# Design review: a minibinder against LfgN

The starting design is a 78-residue minibinder that lays two helices against a largely helical surface of LfgN, from Photobacterium. All structures and changes in binding described here are computed, and none has been checked by measurement.

Target sequence: MSKQQIVKALIQGIRHDLQAYQQLGQLLLRQQASYLQFNGTTLTELVKKQEHVLAQLQHSASRRRQLLQQLGLPADKQGMTMLMKKLPSPLNAQVRQSWQQLESHVQSCQKTNQVNGNLSASYGELLMQIKGEPAYGTALMQS

Starting design: MTEEERKTFDRDKKRFEHNIEVFEELIADVKRRIAEAGGKDEPLKRLLAALEAGLKLHEYGKELNRMQKVVKYGGKDD

Backbone model:
């Protein structure tokens, strides 16, 4: 691929990832709500959706690293910074804005993922306690 | 990446690893109870499905934590 084609692919990858992280953010919020409501059926649905988005993001991250290497840049955040410094105006500002938006969505997903990690441990323990009682719904009144 | 940031990612990784272990034990226990009931306890089967979904979501949460570390700070895996 030419250098111009590699840069175009990097920019398109960022735009695709913006949509994917926005979708992931919504799925993580639905997961959080499902834990707070003790809704196991919704969790099963979310497994398939999150698996798909996560695989998509894993592939995109690997592709971004490969494209940076083809440009002779570090395959990390520093390589993206160096790339944006080399791009002409106004493209450099547009790419920087898109990358900053992606970092913001990644941060938001990180925070929701942290909350879900804390809630899901309690969810598993409470489900086991509820199963030992005759009135399943009685323990859910504590949520 | 700062030491505090590294500690945060490592703490979250260990939380997901612990949650995975807990869910694996809960799943094994529920499977034994279903077998003891001759495979006919529908509330236990629904509990198993919820726990298995929870396990998968913990595995995804661990991978997401790893990926977010890579996006923010570079290509090192733990």
């Amino acid at each position: 691929m030419s250098k111009q084609q590699i840069v175009k692919a990097l920019i398109q990858g960022i735009r695709h990832d913006l949509q994917a992280y926005q979708q992931l953010g919504q799925l993580l919020l639905r997961q959080q709500a499902s834990y707070l409501q003790f809704n196991g059926t919704t969790l099963t649905e979310l497994v398939k959706k999150q698996e798909h988005v996560l695989a998509q993001l894993q592939h995109s991250a690997s592709r971004r690293r490969q494209l940076l290497q083809q440009l002779g840049l570090p395959a990390d955040k520093q390589g993206m910074t160096m790339l944006m410094k080399k791009l002409p105006s106004p493209l450099n500002a547009q790419v920087r804005q898109s990358w900053q938006q992606l970092e913001s969505h990644v941060q938001s997903c990180q925070k929701t993922n942290q909350v879900n990690g804390n809630l899901s441990a309690s969810y598993g323990e409470l489900l086991m306690q509820i199963k030992g009682e005759p009135a399943y719904g009685t323990a859910l009144m504590q949520s | 990446m700062t030491e505090e940031e590294r500690k945060t990612f490592d703490r979250d990784k260990k939380r997901f690893e612990h949650n995975i272990e807990v869910f694996e034990e809960l799943i094994a226990d529920v499977k034994r109870r279903i077998a003891e009931a001759g495979g006919k306890d529908e509330p236990l089967k629904r509990l198993l499905a919820a726990l298995e979904a929870g396990l998968k979501l913990h595995e995804y949460g661990k991978e997401l934590n790893r990926m977010q570390k890579v996006v923010k700070y570079g290509g090192k895996d733990d």

Binder helix 1 follows the target from Q110 to M128, with binder F16 and F23 lying over target G117 and G124. On helix 2, binder L57 nestles among target Q31, L43, L46 and V47, binder Y60, L64 and M67 cover a leucine-rich stretch, and binder Q68 and V71 meet target V106.

## The central faces of both helices

In terms of binding LfgN, L44W, L57G and K72N together are predicted to make the binder inferior to the start, which remains the current lead. Binder W44 reaches target Y136 and position 72 stays marginal, but G57 gives up leucine's packing against target Q31, L43, L46 and V47, and the pose shifts. Emptying that mostly hydrophobic patch is a plausible cause, though it is not tested alone.

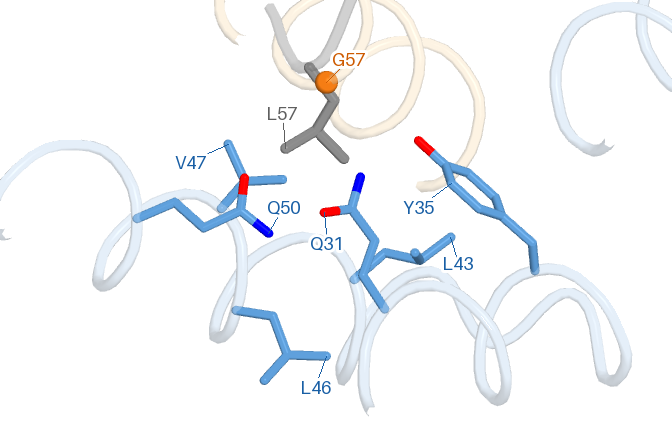
L57G near target Q31, L43, L46 and V47, with the old side chain gray, the new one orange and target residues blue. Each close-up shows one of several predicted models, with close polar atoms joined by dashes; the description keeps to bonds found in a majority of the models.

I'd call F16Q with N19V and R33I a predicted loser by a wide margin. Binder F16 covers target N113 and G117, N19 hydrogen-bonds to the G117 backbone, and R33 grazes target M128, whereas none of their replacements holds a steady contact. The binder shifts, perhaps because helix 1 loses several footholds at once.

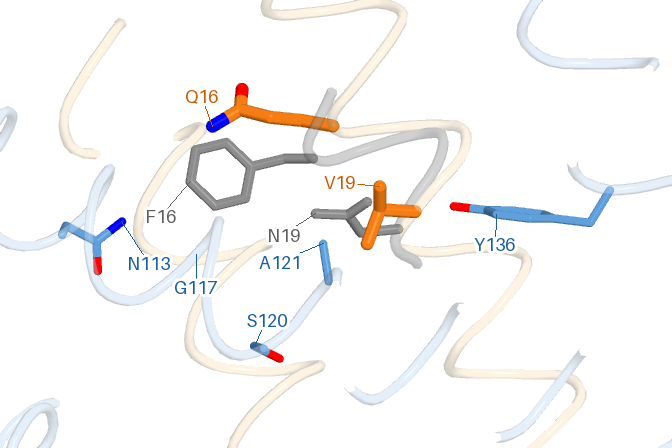
N19V and F16Q near target N113, G117, S120 and A121.

All told, the R15M, E52K and Y60F variant is expected to bind much like the current lead, and is not kept. Binder M15 trades a hydrogen bond to target N118 for packing across G117 and N118, and position 52 stays out of contact. Binder F60 covers target V47, Q50, E51 and L54 just as tyrosine does, so the hydroxyl seems dispensable.

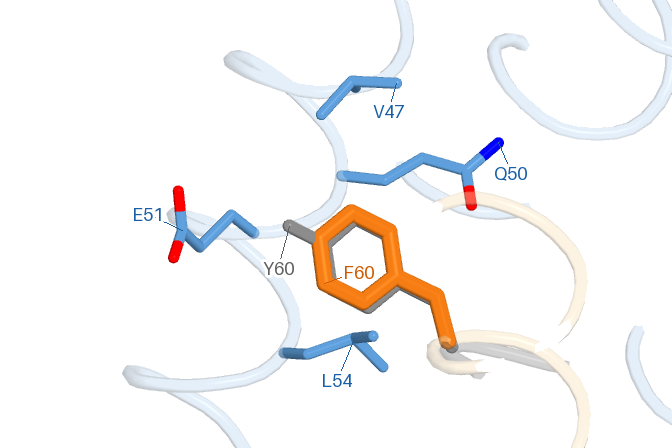
Y60F against target V47, Q50, E51 and L54.

## The end of helix 2 and the neighbouring part of helix 1

The modelling suggests that V71E enhances recognition of the target, and this variant becomes the current lead. Binder V71 rests against target V106, while E71 forms a salt bridge with target R64. A polar side chain may suit this spot better. The pose also moves, pairing binder E25 with target K131 and drawing binder F23 off target S120 and G124, so the gain need not be local.

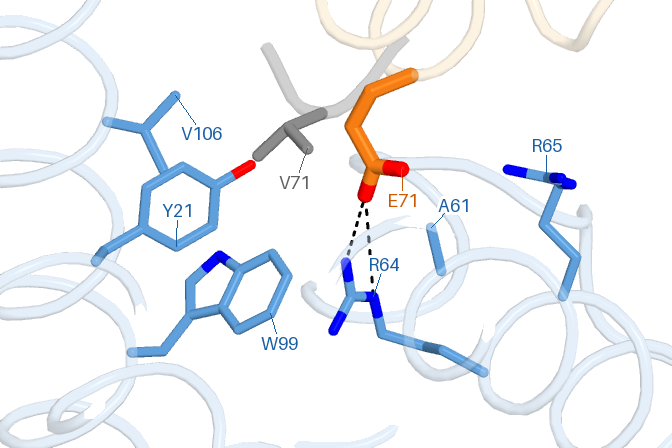
V71E near target R64, R65, W99 and V106.

Relative to the current lead, E63G, N65H and E71V make a far poorer binder in the prediction. Binder H65 gains a hydrogen bond to target Q110, but G63 loses the one to target Q58, and V71 leaves target R64 for W99. Undoing V71E probably accounts for some of the drop, and glycine may also loosen the helix.

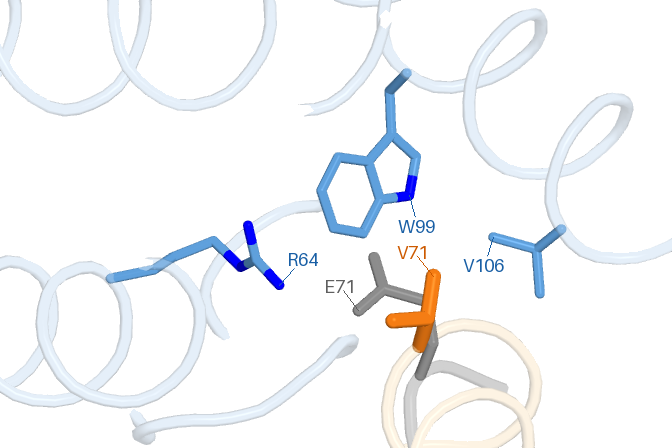
E71V near target R64, W99 and V106, with the old binder laid onto the new pose.

R15F alone is predicted to leave the binder inferior to the current lead. Binder R15 lies against target G117, and F15 extends that contact to N118 and A121, while binder V30 loses target Y136. The contacts do not clearly explain the decline, though a rigid ring may fit this shallow surface less well than a flexible chain.

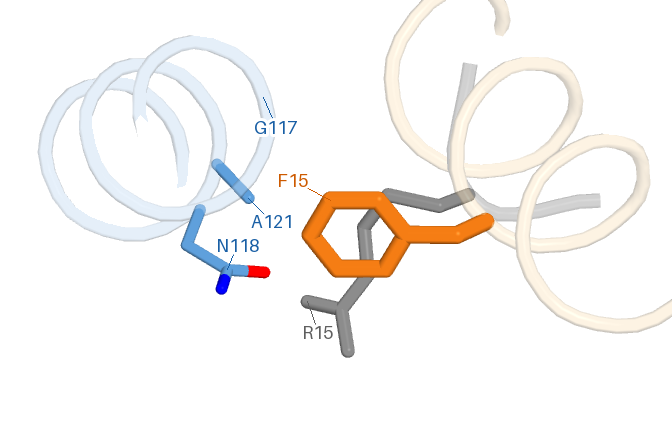
R15F over target G117, N118 and A121.

## Along helix 2 and the polar centre

I'd call G54I with Q68I a predicted winner, and both are carried forward. Where glycine makes no lasting contact, binder I54 reaches target Y35, F38 and L43. Binder I68 gives up glutamine's hydrogen bond to the target V106 backbone but stays against V106 and Q110. Added hydrophobic burial is a likely reason, although the credit cannot be divided.

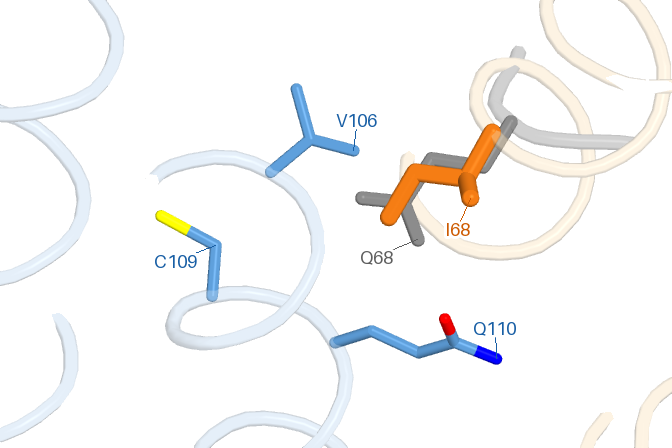
Q68I beside target V106, C109 and Q110.

Overall, the P43D variant is modelled to bind about as well as the current lead, which stands. Both side chains touch target T138, and the hydrogen bond that aspartate adds there brings no evident benefit, perhaps because water competes for it at the rim.

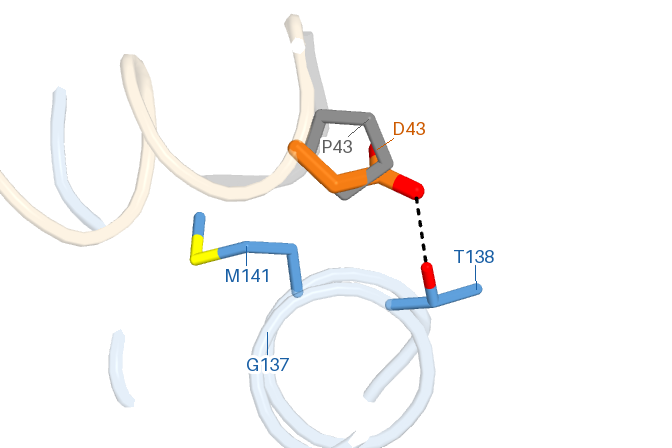
P43D near target G137, T138 and M141.

The calculations suggest that N19T with E63S does not appreciably affect recognition, and neither is kept. Binder T19 stays on target A121 but drops the hydrogen bonds to G117 and S120, while binder S63 only brushes target Q58, glutamate's hydrogen-bond partner. These bonds may be expendable, or offset by new contacts such as binder H18 with target E125.

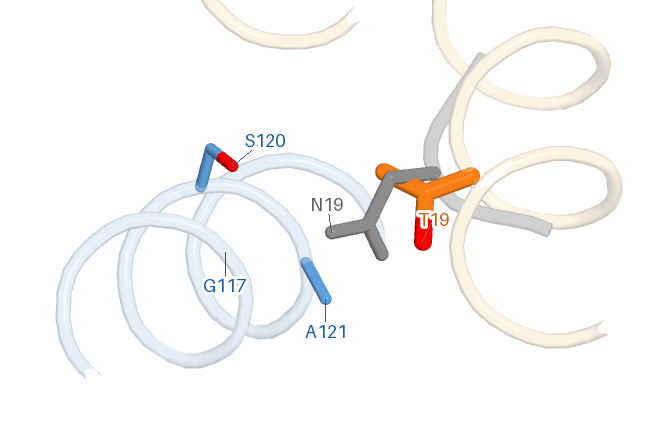
N19T beside target G117, S120 and A121.

Relative to the current lead, G61Q gives an equivalent predicted binder and is set aside. The backbone hydrogen bond to target N113 persists, and the new side chain leans on the same residue. There is apparently room for more than glycine, with little reward for using it.

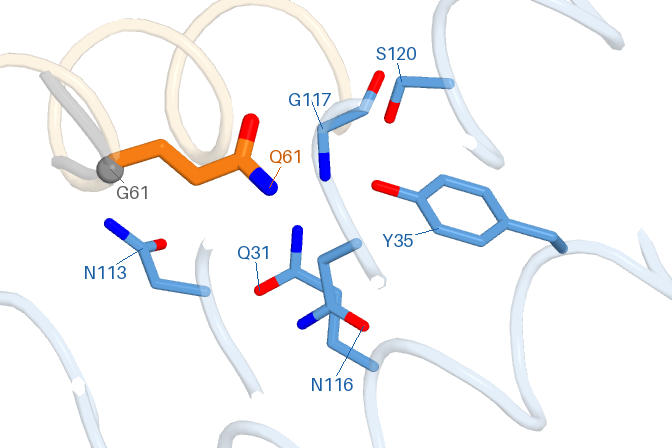
G61Q near target Q31, Y35, N113 and N116.

For binding LfgN, A50F, A53I and L57H together are expected to be inferior to the current lead. Binder F50 exchanges alanine's contact with target F38 for a broad patch including L43, Y123 and M141, and binder I53 adds target T44 to L43. Binder H57 occupies leucine's site and hydrogen-bonds to target Q31, Q50 and the L43 backbone. The richer contacts do not explain the loss; burying a polar ring or crowding target L43 might.

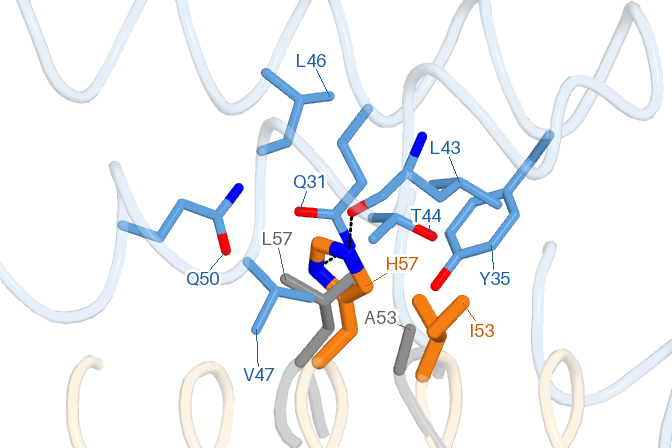
L57H and A53I among target Q31, L43, T44, V47 and Q50.

## Around the target's C-terminal stretch

I'd call R33E with L44I and L51F neutral for predicted binding, so the current lead stays. Binder E33 loses arginine's hydrogen bond to the target K131 backbone and most of its contact with Y136, and binder position 44 remains peripheral. Binder F51 settles against target F38 and L127, which leucine only skims, so gain and loss may cancel.

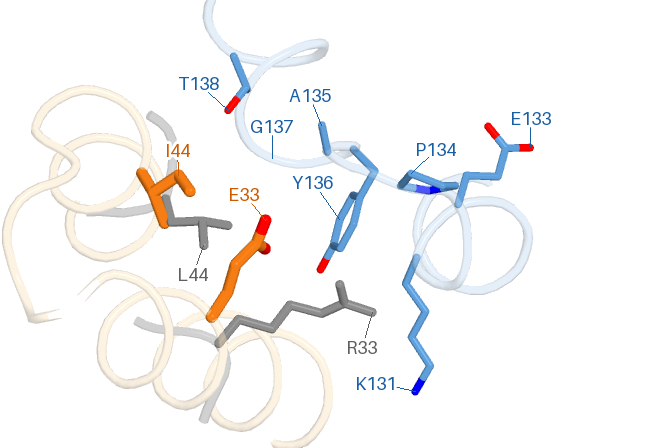
R33E and L44I near target K131, A135, Y136, G137 and T138.

On balance, the F16E and L26Y variant is computed to bind about the same, and is not retained. Binder E16 keeps just a trace of phenylalanine's contact with target N113 and leaves G117. Binder Y26 holds target M128 while swapping L127 and K131 for G124. The ring at binder position 16 therefore looks replaceable in this setting.

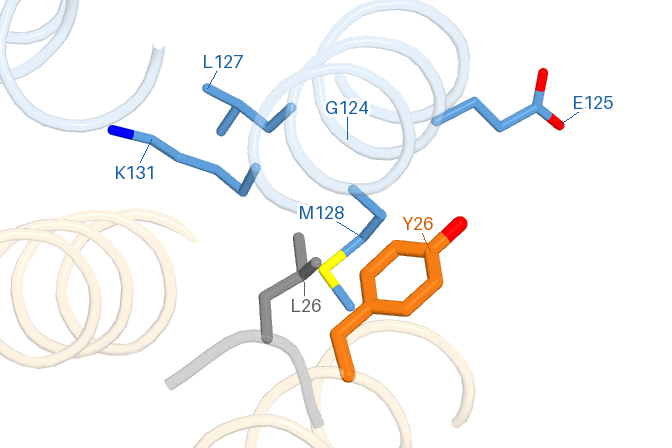
L26Y near target G124, L127, M128 and K131.

## The outer ends of the interface

The modelling suggests that R46F, H58S and K72Y together enhance recognition, and all three enter the current lead. Binder F46 keeps arginine's contact with target M141, and S58 loses histidine's hydrogen bond to target S120. Binder Y72 replaces lysine's hydrogen bonds to target Q107 and Q110 with packing against Y21, W99, L102 and V106. A ring in that aromatic, hydrophobic patch is the most plausible source of the gain, though no variant isolates it.

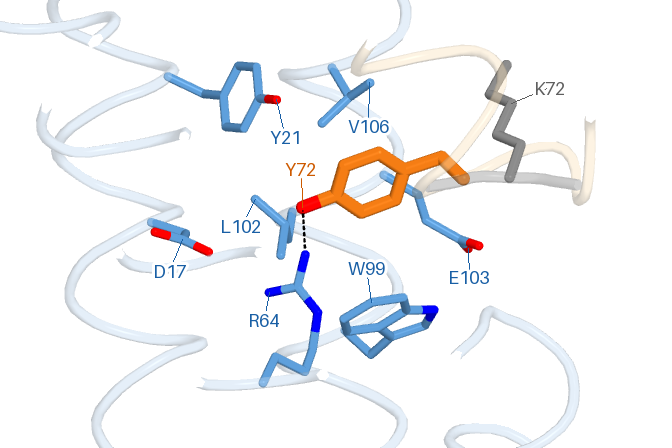
K72Y among target Y21, W99, L102 and V106.

Compared with the current lead, R11E is predicted to give an equivalent binder and is left out. Binder R11 only grazes target Q114 and E11 has no stable partner, so the charge reversal probably sits too far out to matter.

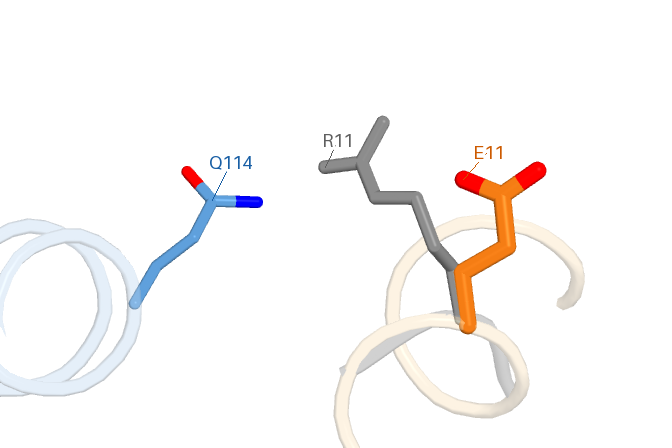
R11E near target Q114.

In terms of predicted binding, R15M with E71T leaves the binder on par with the current lead, which is retained. Binder M15 lies against target G117 and N118 without arginine's hydrogen bond. Binder T71 gives up the salt bridges to target R64 and R65 and only brushes A61 and R64. Those bridges thus appear optional in this background, where a small polar residue may suffice.

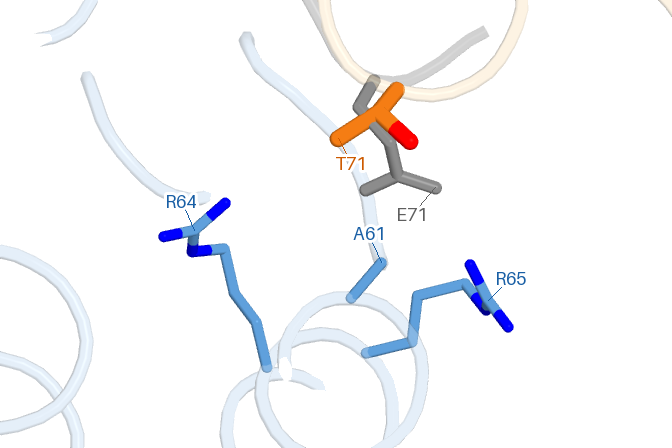
E71T near target A61, R64 and R65.

## What LfgN wants from a binder

The best design carries R46F, G54I, H58S, Q68I, V71E and K72Y, and its predicted binding is far better than that of the start, with a confidently modelled interface.

Final design: MTEEERKTFDRDKKRFEHNIEVFEELIADVKRRIAEAGGKDEPLKFLLAALEAILKLSEYGKELNRMIKVEYYGGKDD

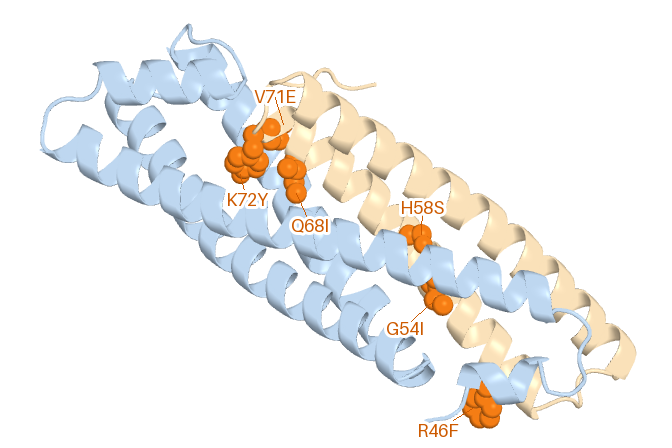
The final complex, with the target pale blue, the binder pale orange and side chains that differ from the start as orange spheres.

The predictions favor a hydrophobic face along binder helix 2: aliphatic residues at 54 and 57 around target L43, an aromatic at 60, nonpolar chains at 64, 67 and 68, and an aromatic at 72 beside target Y21 and W99. Support for binder I54, I68 and Y72 comes from combined substitutions, and for L64 and M67 from contacts alone. At binder position 71, near target R64, they favor glutamate over valine, and threonine is tolerated in the final background.

Binder helix 1 covers target G117 to M128, with nonpolar residues at 22, 23 and 26, and is best served by a flexible chain at 15 and probably a small polar one at 19. The predictions argue against phenylalanine at 15 and against stripping the contacts of 16, 19 and 33 together. Glycine or histidine at 57 and glycine at 63 also deserve caution, though each appears only alongside other substitutions. Extra hydrogen bonds or bulk do not reliably improve predicted binding.